Substitutions in a nanobody designed against a viral ACB domain

The starting design was a 113-residue nanobody (VHH) modelled against a largely helical site on an ACB domain-containing protein from a viral metagenome. All structures and binding changes described here were computational predictions, not experimental observations. Residues are numbered sequentially along each chain, not by an antibody scheme.

Target sequence: MELNLEQQFQDYVALIKTKDPLPSDSDLLILYGLYKQSTQGDCNTPQPWSIQLAARARWDAWYKNYGMDRNVAMEKYIEKVNELMDEQNGGQ

Starting design: QVQLQESGGGLVQAGGSLRLSCAASGNTLSDSIVGWYRQAPGKEREFVAAIYNNGRTVYADSVKGRFTISRDNAKNTVYLQMNSLKPEDTAVYYCASVLFGYWGQGTQVTVSS

This is the structural model for those sequences.
């Protein structure tokens, strides 16, 4: 059995945790939304109140991907991590 | 690393105005979710206003229509314009980088009756 997409996805989840400095807020939310779509599919929880800032931002990022195929979400996550790690290419 | 510094606090009479500033060093605020909170002596810190990375704003009911949050990307600064101030607005005001939990040191606002 060759390494499947799910294993590659999990490897990349681990890889982005090594990034220093951490991703920007916008990039962090993109990754969060794709991660949730990849692992849980379409957003299926109530939208948090707008004053619940972190929860709402994360929920909105997840909902943005509504309808995206889970394998597509995994592929886009991997692509985004590659982009972020390439921006640090040169010794990081 | 985002380091935050509030400024613009002071003493003002009821009905007056102040503009608070939240300046960042080490990183940009243009792509950050920034919140303003306040804490009066003996009370819990409470939410005041926020500006999201996409520019959307949110306000606590107690300040809607009186306070305005804005961002100036050129100055890497987030502002809280406070109009029609009331003695109940007296508190230490803090800005925060919400997703990472960084806080400034706070700036005192005192509204005299």
């Amino acid at each position: 059995m060759e390494l499947n997409l799910e294993q590659q996805f999990q490897d990349y989840v681990a890889l982005i945790k090594t990034k220093d400095p951490l991703p920007s807020d916008s990039d962090l939310l993109i990754l969060y939304g794709l991660y949730k779509q990849s692992t849980q599919g379409d957003c299926n929880t109530p939208q948090p109140w707008s004053i619940q800032l972190a929860a709402r931002a994360r929920w909105d990022a997840w909902y943005k991907n509504y309808g995206m195929d889970r394998n597509v979400a995994m592929e886009k996550y991997i692509e985004k991590v590659n982009e972020l790690m390439d921006e640090q290419n040169g010794g990081q | 690393q985002v380091q935050l510094q509030e400024s613009g606090g002071g003493l003002v009479q009821a009905g007056g105005s102040l503009r608070l500033s939240c300046a960042a060093s080490g990183n940009t605020l243009s792509d950050s979710i920034v919140g303003w909170y306040r804490q009066a002596p003996g009370k819990e810190r409470e939410f005041v206003a926020a500006i999201y990375n996409n520019g959307r704003t949110v306000y606590a009911d107690s300040v809607k229509g009186r306070f305005t949050i804005s961002r100036d990307n050129a100055k890497n600064t987030v502002y809280l314009q406070m109009n029609s101030l009331k003695p109940e607005d007296t508190a230490v005001y803090y800005c925060a980088s919400v997703l990472f939990g960084y806080w400034g040191q706070g700036t005192q606002v005192t509204v005299s009756s």

The nanobody spanned two stretches of the target. At the first, Asp31 and Ile33 of CDR1 and Asn53 of CDR2 formed hydrogen bonds with target residues Ser24 to Ser26, while Phe100 of CDR3 lay against target Leu22 and Leu28. At the second, binder Phe47, Ala50, Tyr52 and Val98 gathered around target Leu53. Binder Leu99 reached both stretches. Each design was compared with the incumbent, the best design up to that point, and all substitutions refer to the binder.

Next to the starting design, the V58Y variant was predicted to bind the target less well. Val58 in CDR2 had rested against target Ser50, and with tyrosine there the complex could not be placed with confidence. The much larger ring may have been difficult to accommodate beside this target loop.

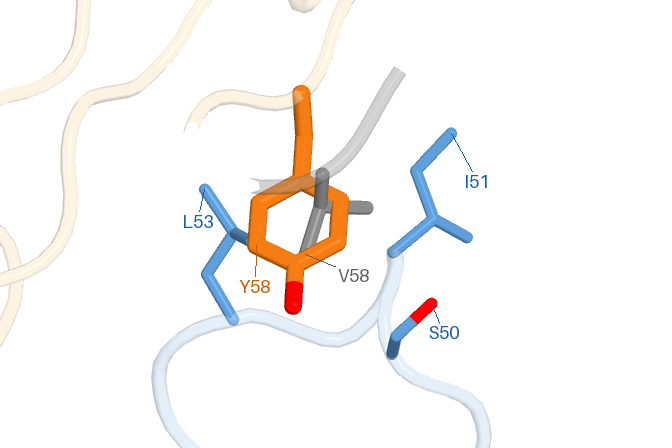
V58Y near target Ser50, Ile51 and Leu53, with the old side chain in gray, the new one in orange and target residues in blue. Only one of the repeated predictions is pictured each time, with dashes for its possible hydrogen bonds; the text follows the consensus of the predictions, so the two can differ.

Variant N53V was computed to be affinity-lowering. Asn53 in CDR2 had formed a hydrogen bond with target Ser26, and the variant had no reliable binding orientation. Valine cannot make that bond and was probably too short to offer useful packing in exchange.

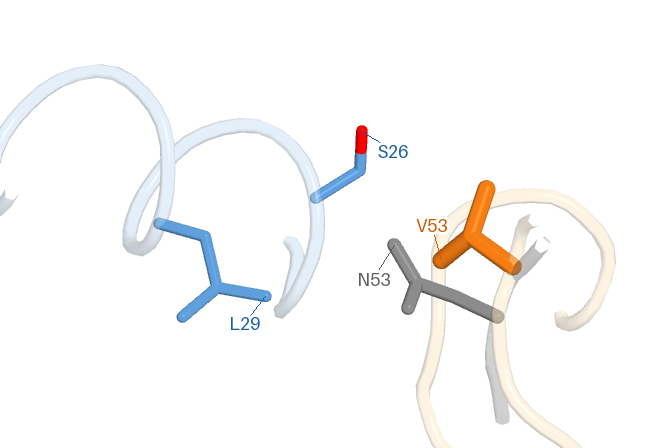
N53V with target Ser26 and Leu29.

For D31G, the predicted result against the incumbent was worse. Asp31 in CDR1 had formed hydrogen bonds with target Ser24 and Ser26, including the backbone of the latter. Glycine removed the side chain altogether and may also have loosened the loop, although the model was too uncertain to show this.

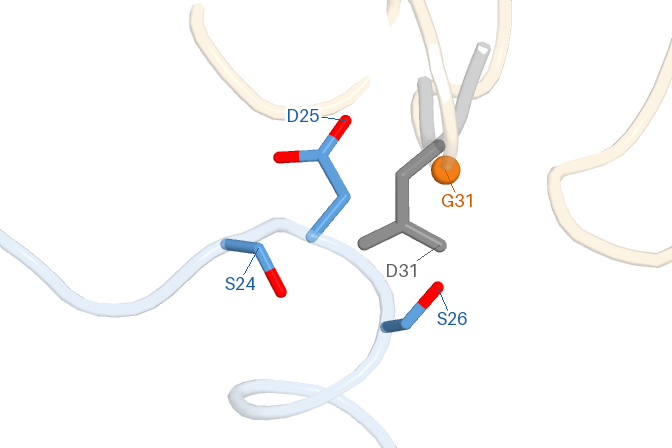
D31G with target Ser24, Asp25 and Ser26.

Variant D31E behaved in the model as a binder about equivalent to the incumbent. Glutamate kept a hydrogen bond to target Ser24 and packed against it, but gave up the contacts with Ser26. The exact bonding pattern of Asp31 therefore seemed dispensable, and the starting design was retained.

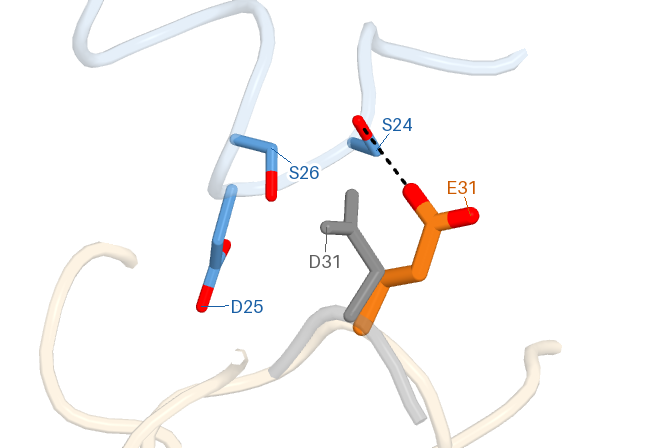
D31E with target Ser24, Asp25 and Ser26.

Next to the incumbent, the design combining Y52S and L99Y was expected to bind less well. Tyr52 in CDR2 had bonded to the backbone of target Ser50 and covered Leu53 and Ala57, while Leu99 in CDR3 had touched target Asp25, Leu29 and Ala54. No dependable arrangement emerged. Removing one ring may have left a gap and adding the other may have caused crowding, but the effects could not be separated.

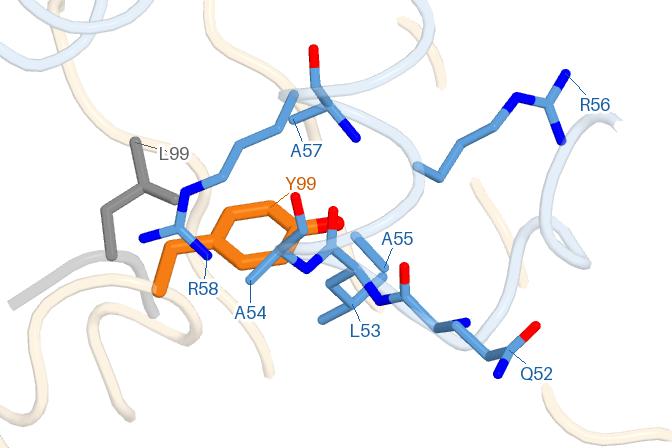
L99Y, laid onto the earlier design's pose, with target residues Gln52 to Arg58.

The design combining S32R and N53F was computed to be strongly affinity-enhancing. Ser32 in CDR1 had only grazed target Asp25, whereas arginine formed a salt bridge with it, packed against it and Ser24, and donated a hydrogen bond to the Pro23 backbone. Phe53 exchanged the asparagine's bond to target Ser26 for packing across Asp25, Ser26 and Leu29. Binder Asp31 lost its hydrogen bonds to the serines but gained a backbone-to-backbone bond with target Asp25. Charge pairing and broader burial plausibly outweighed the lost bonds, though neither substitution was tested alone. Both were carried forward in the new incumbent.

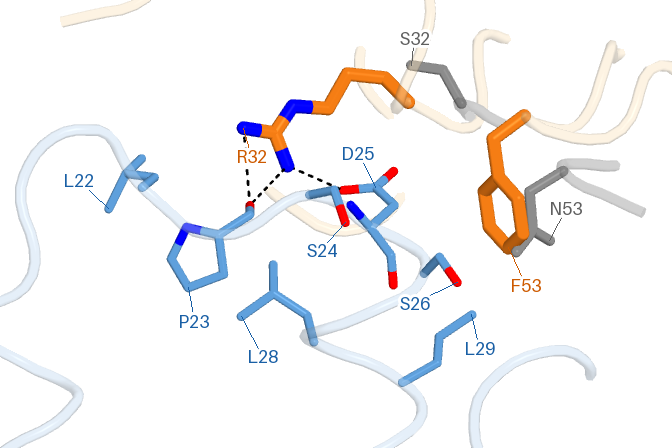
S32R and N53F with target residues Leu22 to Ser26, Leu28 and Leu29.

For R32H, the prediction against this incumbent was far worse. Arg32 had linked target Asp25 and the Pro23 backbone, and with histidine the model did not settle on a credible complex. Being shorter and mostly uncharged at neutral pH, histidine was probably unable to sustain those interactions.

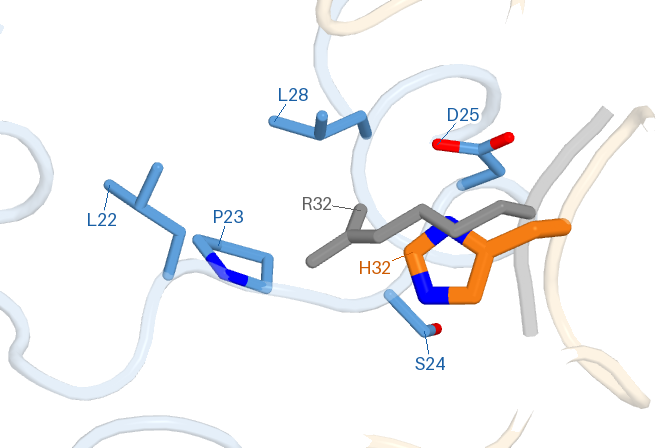
R32H with target residues Leu22 to Asp25 and Leu28.

Variant F100Y behaved in the model as an improved binder. The CDR3 ring stayed against target Leu22 and Leu28, and tyrosine added a hydrogen bond to the Pro23 backbone. Neighbouring binder Leu99 also gained contact with target Leu28. The hydroxyl apparently found a polar partner at no cost to the hydrophobic packing, and this design became the incumbent.

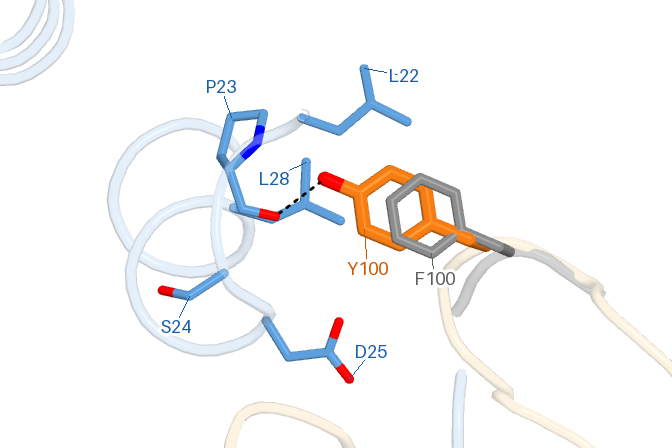
F100Y with target residues Leu22 to Asp25 and Leu28.

Next to the incumbent, the F53L variant was predicted to bind more weakly. Leucine still touched target Asp25 and Ser26 but no longer reached Leu29, and a contact gained between binder Tyr52 and target Leu53 did not compensate. Hydrophobicity alone seemed insufficient here without the reach and broad face of a ring.

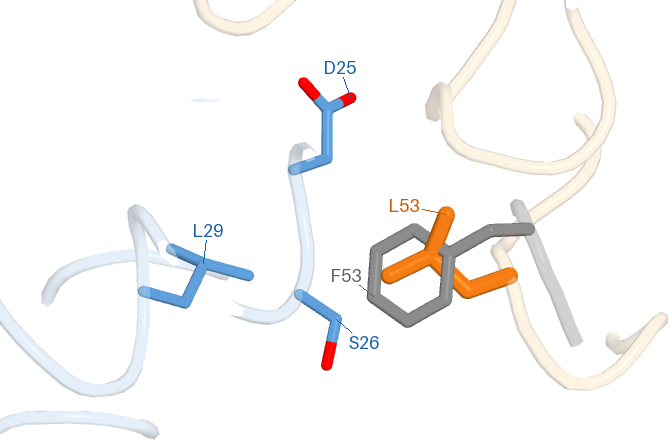
F53L with target Asp25, Ser26 and Leu29.

Variant G35S was classed as affinity-lowering by the prediction. Both glycine and serine at this CDR1 position made only marginal contact with target Leu53, but binder Val98 lost its packing against target Ala54. The added side chain may have nudged CDR3 while bringing no useful interaction of its own.

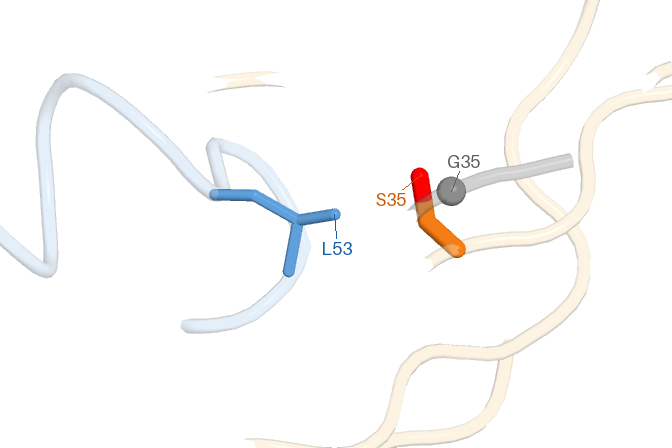
G35S with target Leu53.

For R32I, the computed comparison with the incumbent came out worse. Isoleucine still packed against target Asp25, but the salt bridge and the hydrogen bond to the Pro23 backbone were gone. A nonpolar side chain presumably made a poor neighbour for the carboxylate.

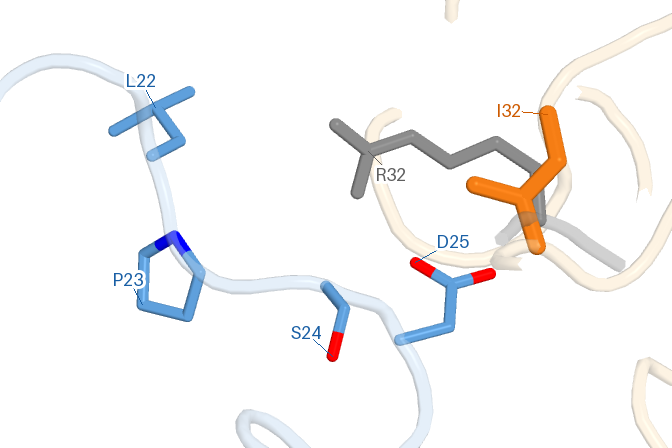
R32I with target residues Leu22 to Asp25.

Variant L99T behaved in the model as a severely compromised binder. Leu99 in CDR3 had packed against target Asp25, Leu28, Leu29 and Ala54, with a backbone hydrogen bond to Arg58. Threonine gained a hydrogen bond to Asp25 and still touched it and Leu28, but lost Leu29, Ala54 and Arg58. A new polar bond was apparently no replacement for a hydrophobic side chain bridging the two stretches of the target.

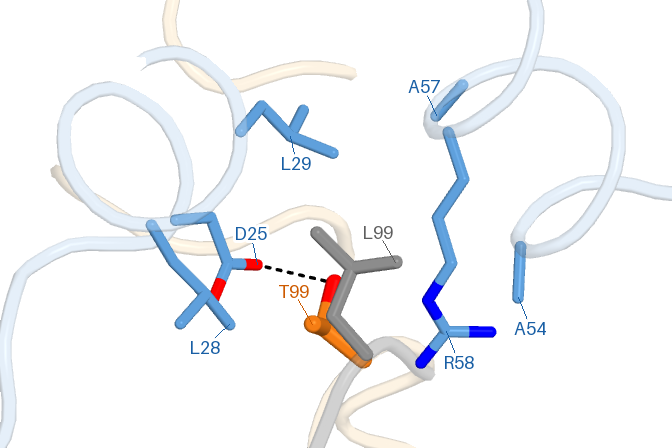
L99T with target Asp25, Leu28, Leu29, Ala54, Ala57 and Arg58.

Next to the incumbent, the A50G variant was expected to bind the target better. Ala50 in CDR2 had packed against target Leu53, which glycine scarcely reached. However, binder Ile33 and Val58 now met that leucine, and binder Leu99 gained packing against target Arg58. Removing the methyl group may have let the surfaces settle closer together. The substitution was kept, and this design became the incumbent.

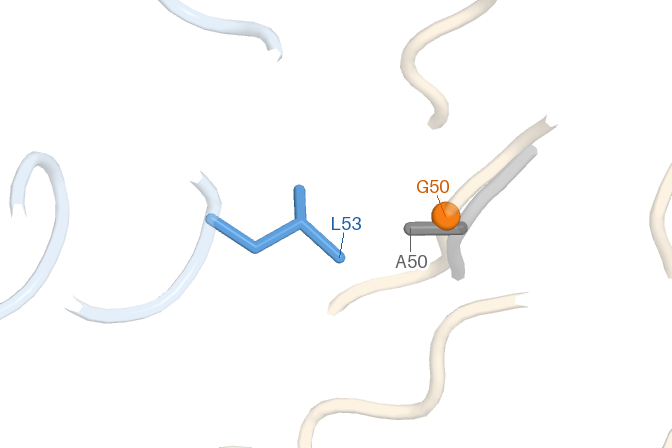
A50G with target Leu53.

Variant R32Y was predicted to be affinity-lowering. Tyrosine lay against target Asp25 but formed neither the salt bridge nor the bond to the Pro23 backbone. Together with the histidine and isoleucine results, this suggested that the position depended on arginine's charge and long hydrogen-bonding reach more than on bulk.

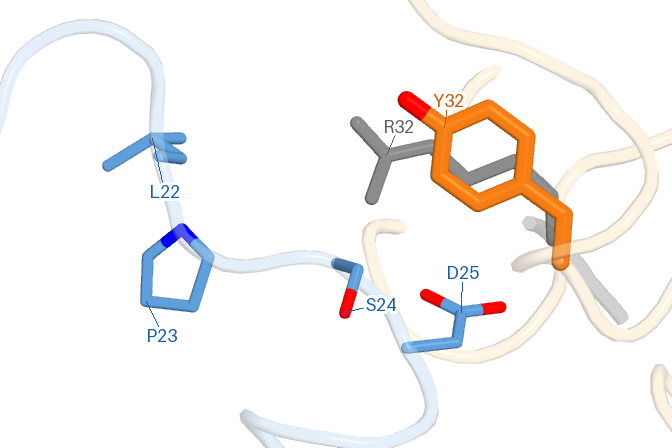
R32Y with target residues Leu22 to Asp25.

For F53W, the modelled result was about equivalent to the incumbent. Tryptophan covered target Asp25, Ser26 and Leu29, as phenylalanine had. The larger ring was accommodated but found no additional partner, and Phe53 was retained.

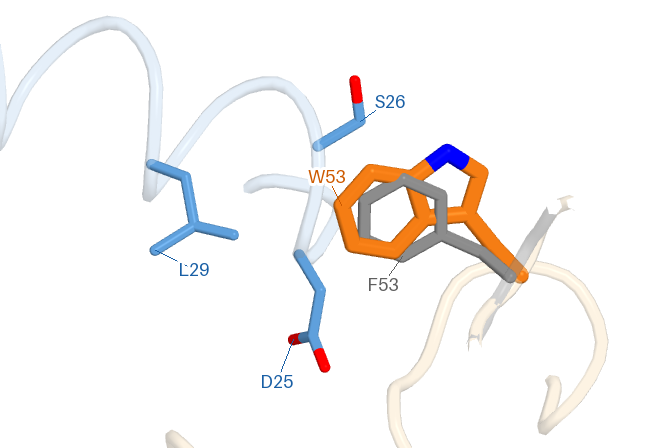
F53W with target Asp25, Ser26 and Leu29.

Variant D31H behaved in the model as a binder on a par with the incumbent. Like aspartate, histidine packed against target Ser24 and kept the backbone-to-backbone hydrogen bond with Asp25. That bond needs no particular side chain, which probably explained the tolerance. Asp31 stayed in place.

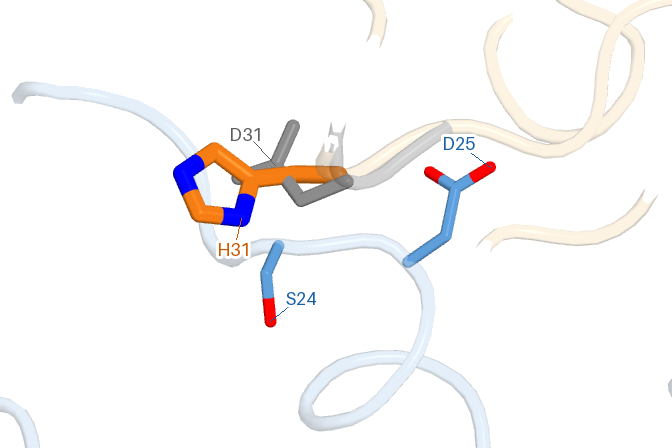
D31H with target Ser24 and Asp25.

Next to the incumbent, the Y100W variant was predicted to bind about equally well. Tryptophan kept the packing on target Leu22 and Leu28, added packing on Pro23, and formed a hydrogen bond with Asp25 in place of the one to the Pro23 backbone. The exchange appeared roughly even, and Tyr100 was retained.

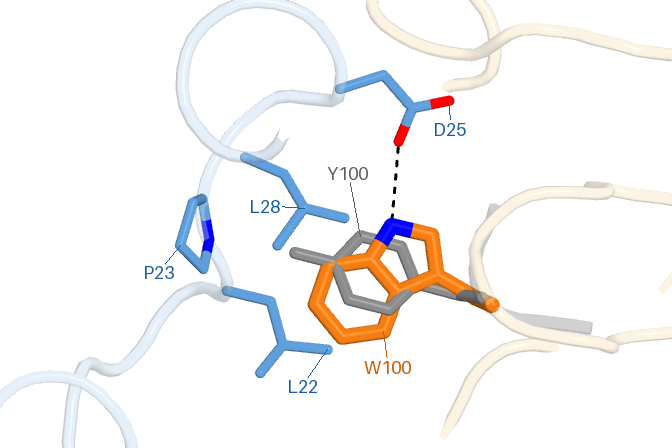
Y100W with target Leu22, Pro23, Asp25 and Leu28.

The best design overall carried S32R, A50G, N53F and F100Y. It was predicted to bind far better than the starting design, and its interface was modelled with confidence.

Final design: QVQLQESGGGLVQAGGSLRLSCAASGNTLSDRIVGWYRQAPGKEREFVAGIYFNGRTVYADSVKGRFTISRDNAKNTVYLQMNSLKPEDTAVYYCASVLYGYWGQGTQVTVSS

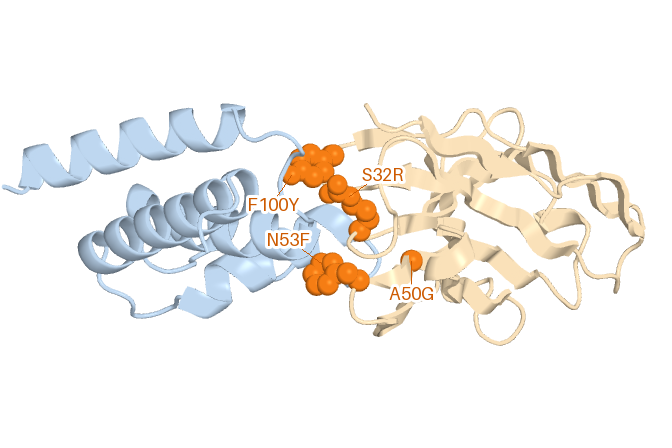
The final complex, with the target in pale blue, the binder in pale orange and side chains that differ from the start as orange spheres.

Around target Asp25, the predictions favored polar anchors flanked by aromatic packing. Binder position 32 called for arginine, which paired with Asp25 and bonded to the Pro23 backbone. Position 53 called for an aromatic ring reaching target Leu29, either phenylalanine or tryptophan. Position 100 was best served by an aromatic hydrogen-bond donor, tyrosine or tryptophan, over target Leu22 and Leu28. Position 31 was more permissive, accepting glutamate in the starting design and histidine later.

Around target Leu53, the predictions favored a close nonpolar fit from binder Ile33, Phe47, Val58 and Val98, with glycine at 35 and 50 apparently leaving room, and Leu99 tying the two stretches together. They disfavored glycine at 31; histidine, isoleucine or tyrosine at 32; valine or leucine at 53; added bulk at 35, 50 or 58; and a small polar residue at 99. Binder Arg56 remained near the like-charged target Arg56, a possible repulsion that no substitution tested.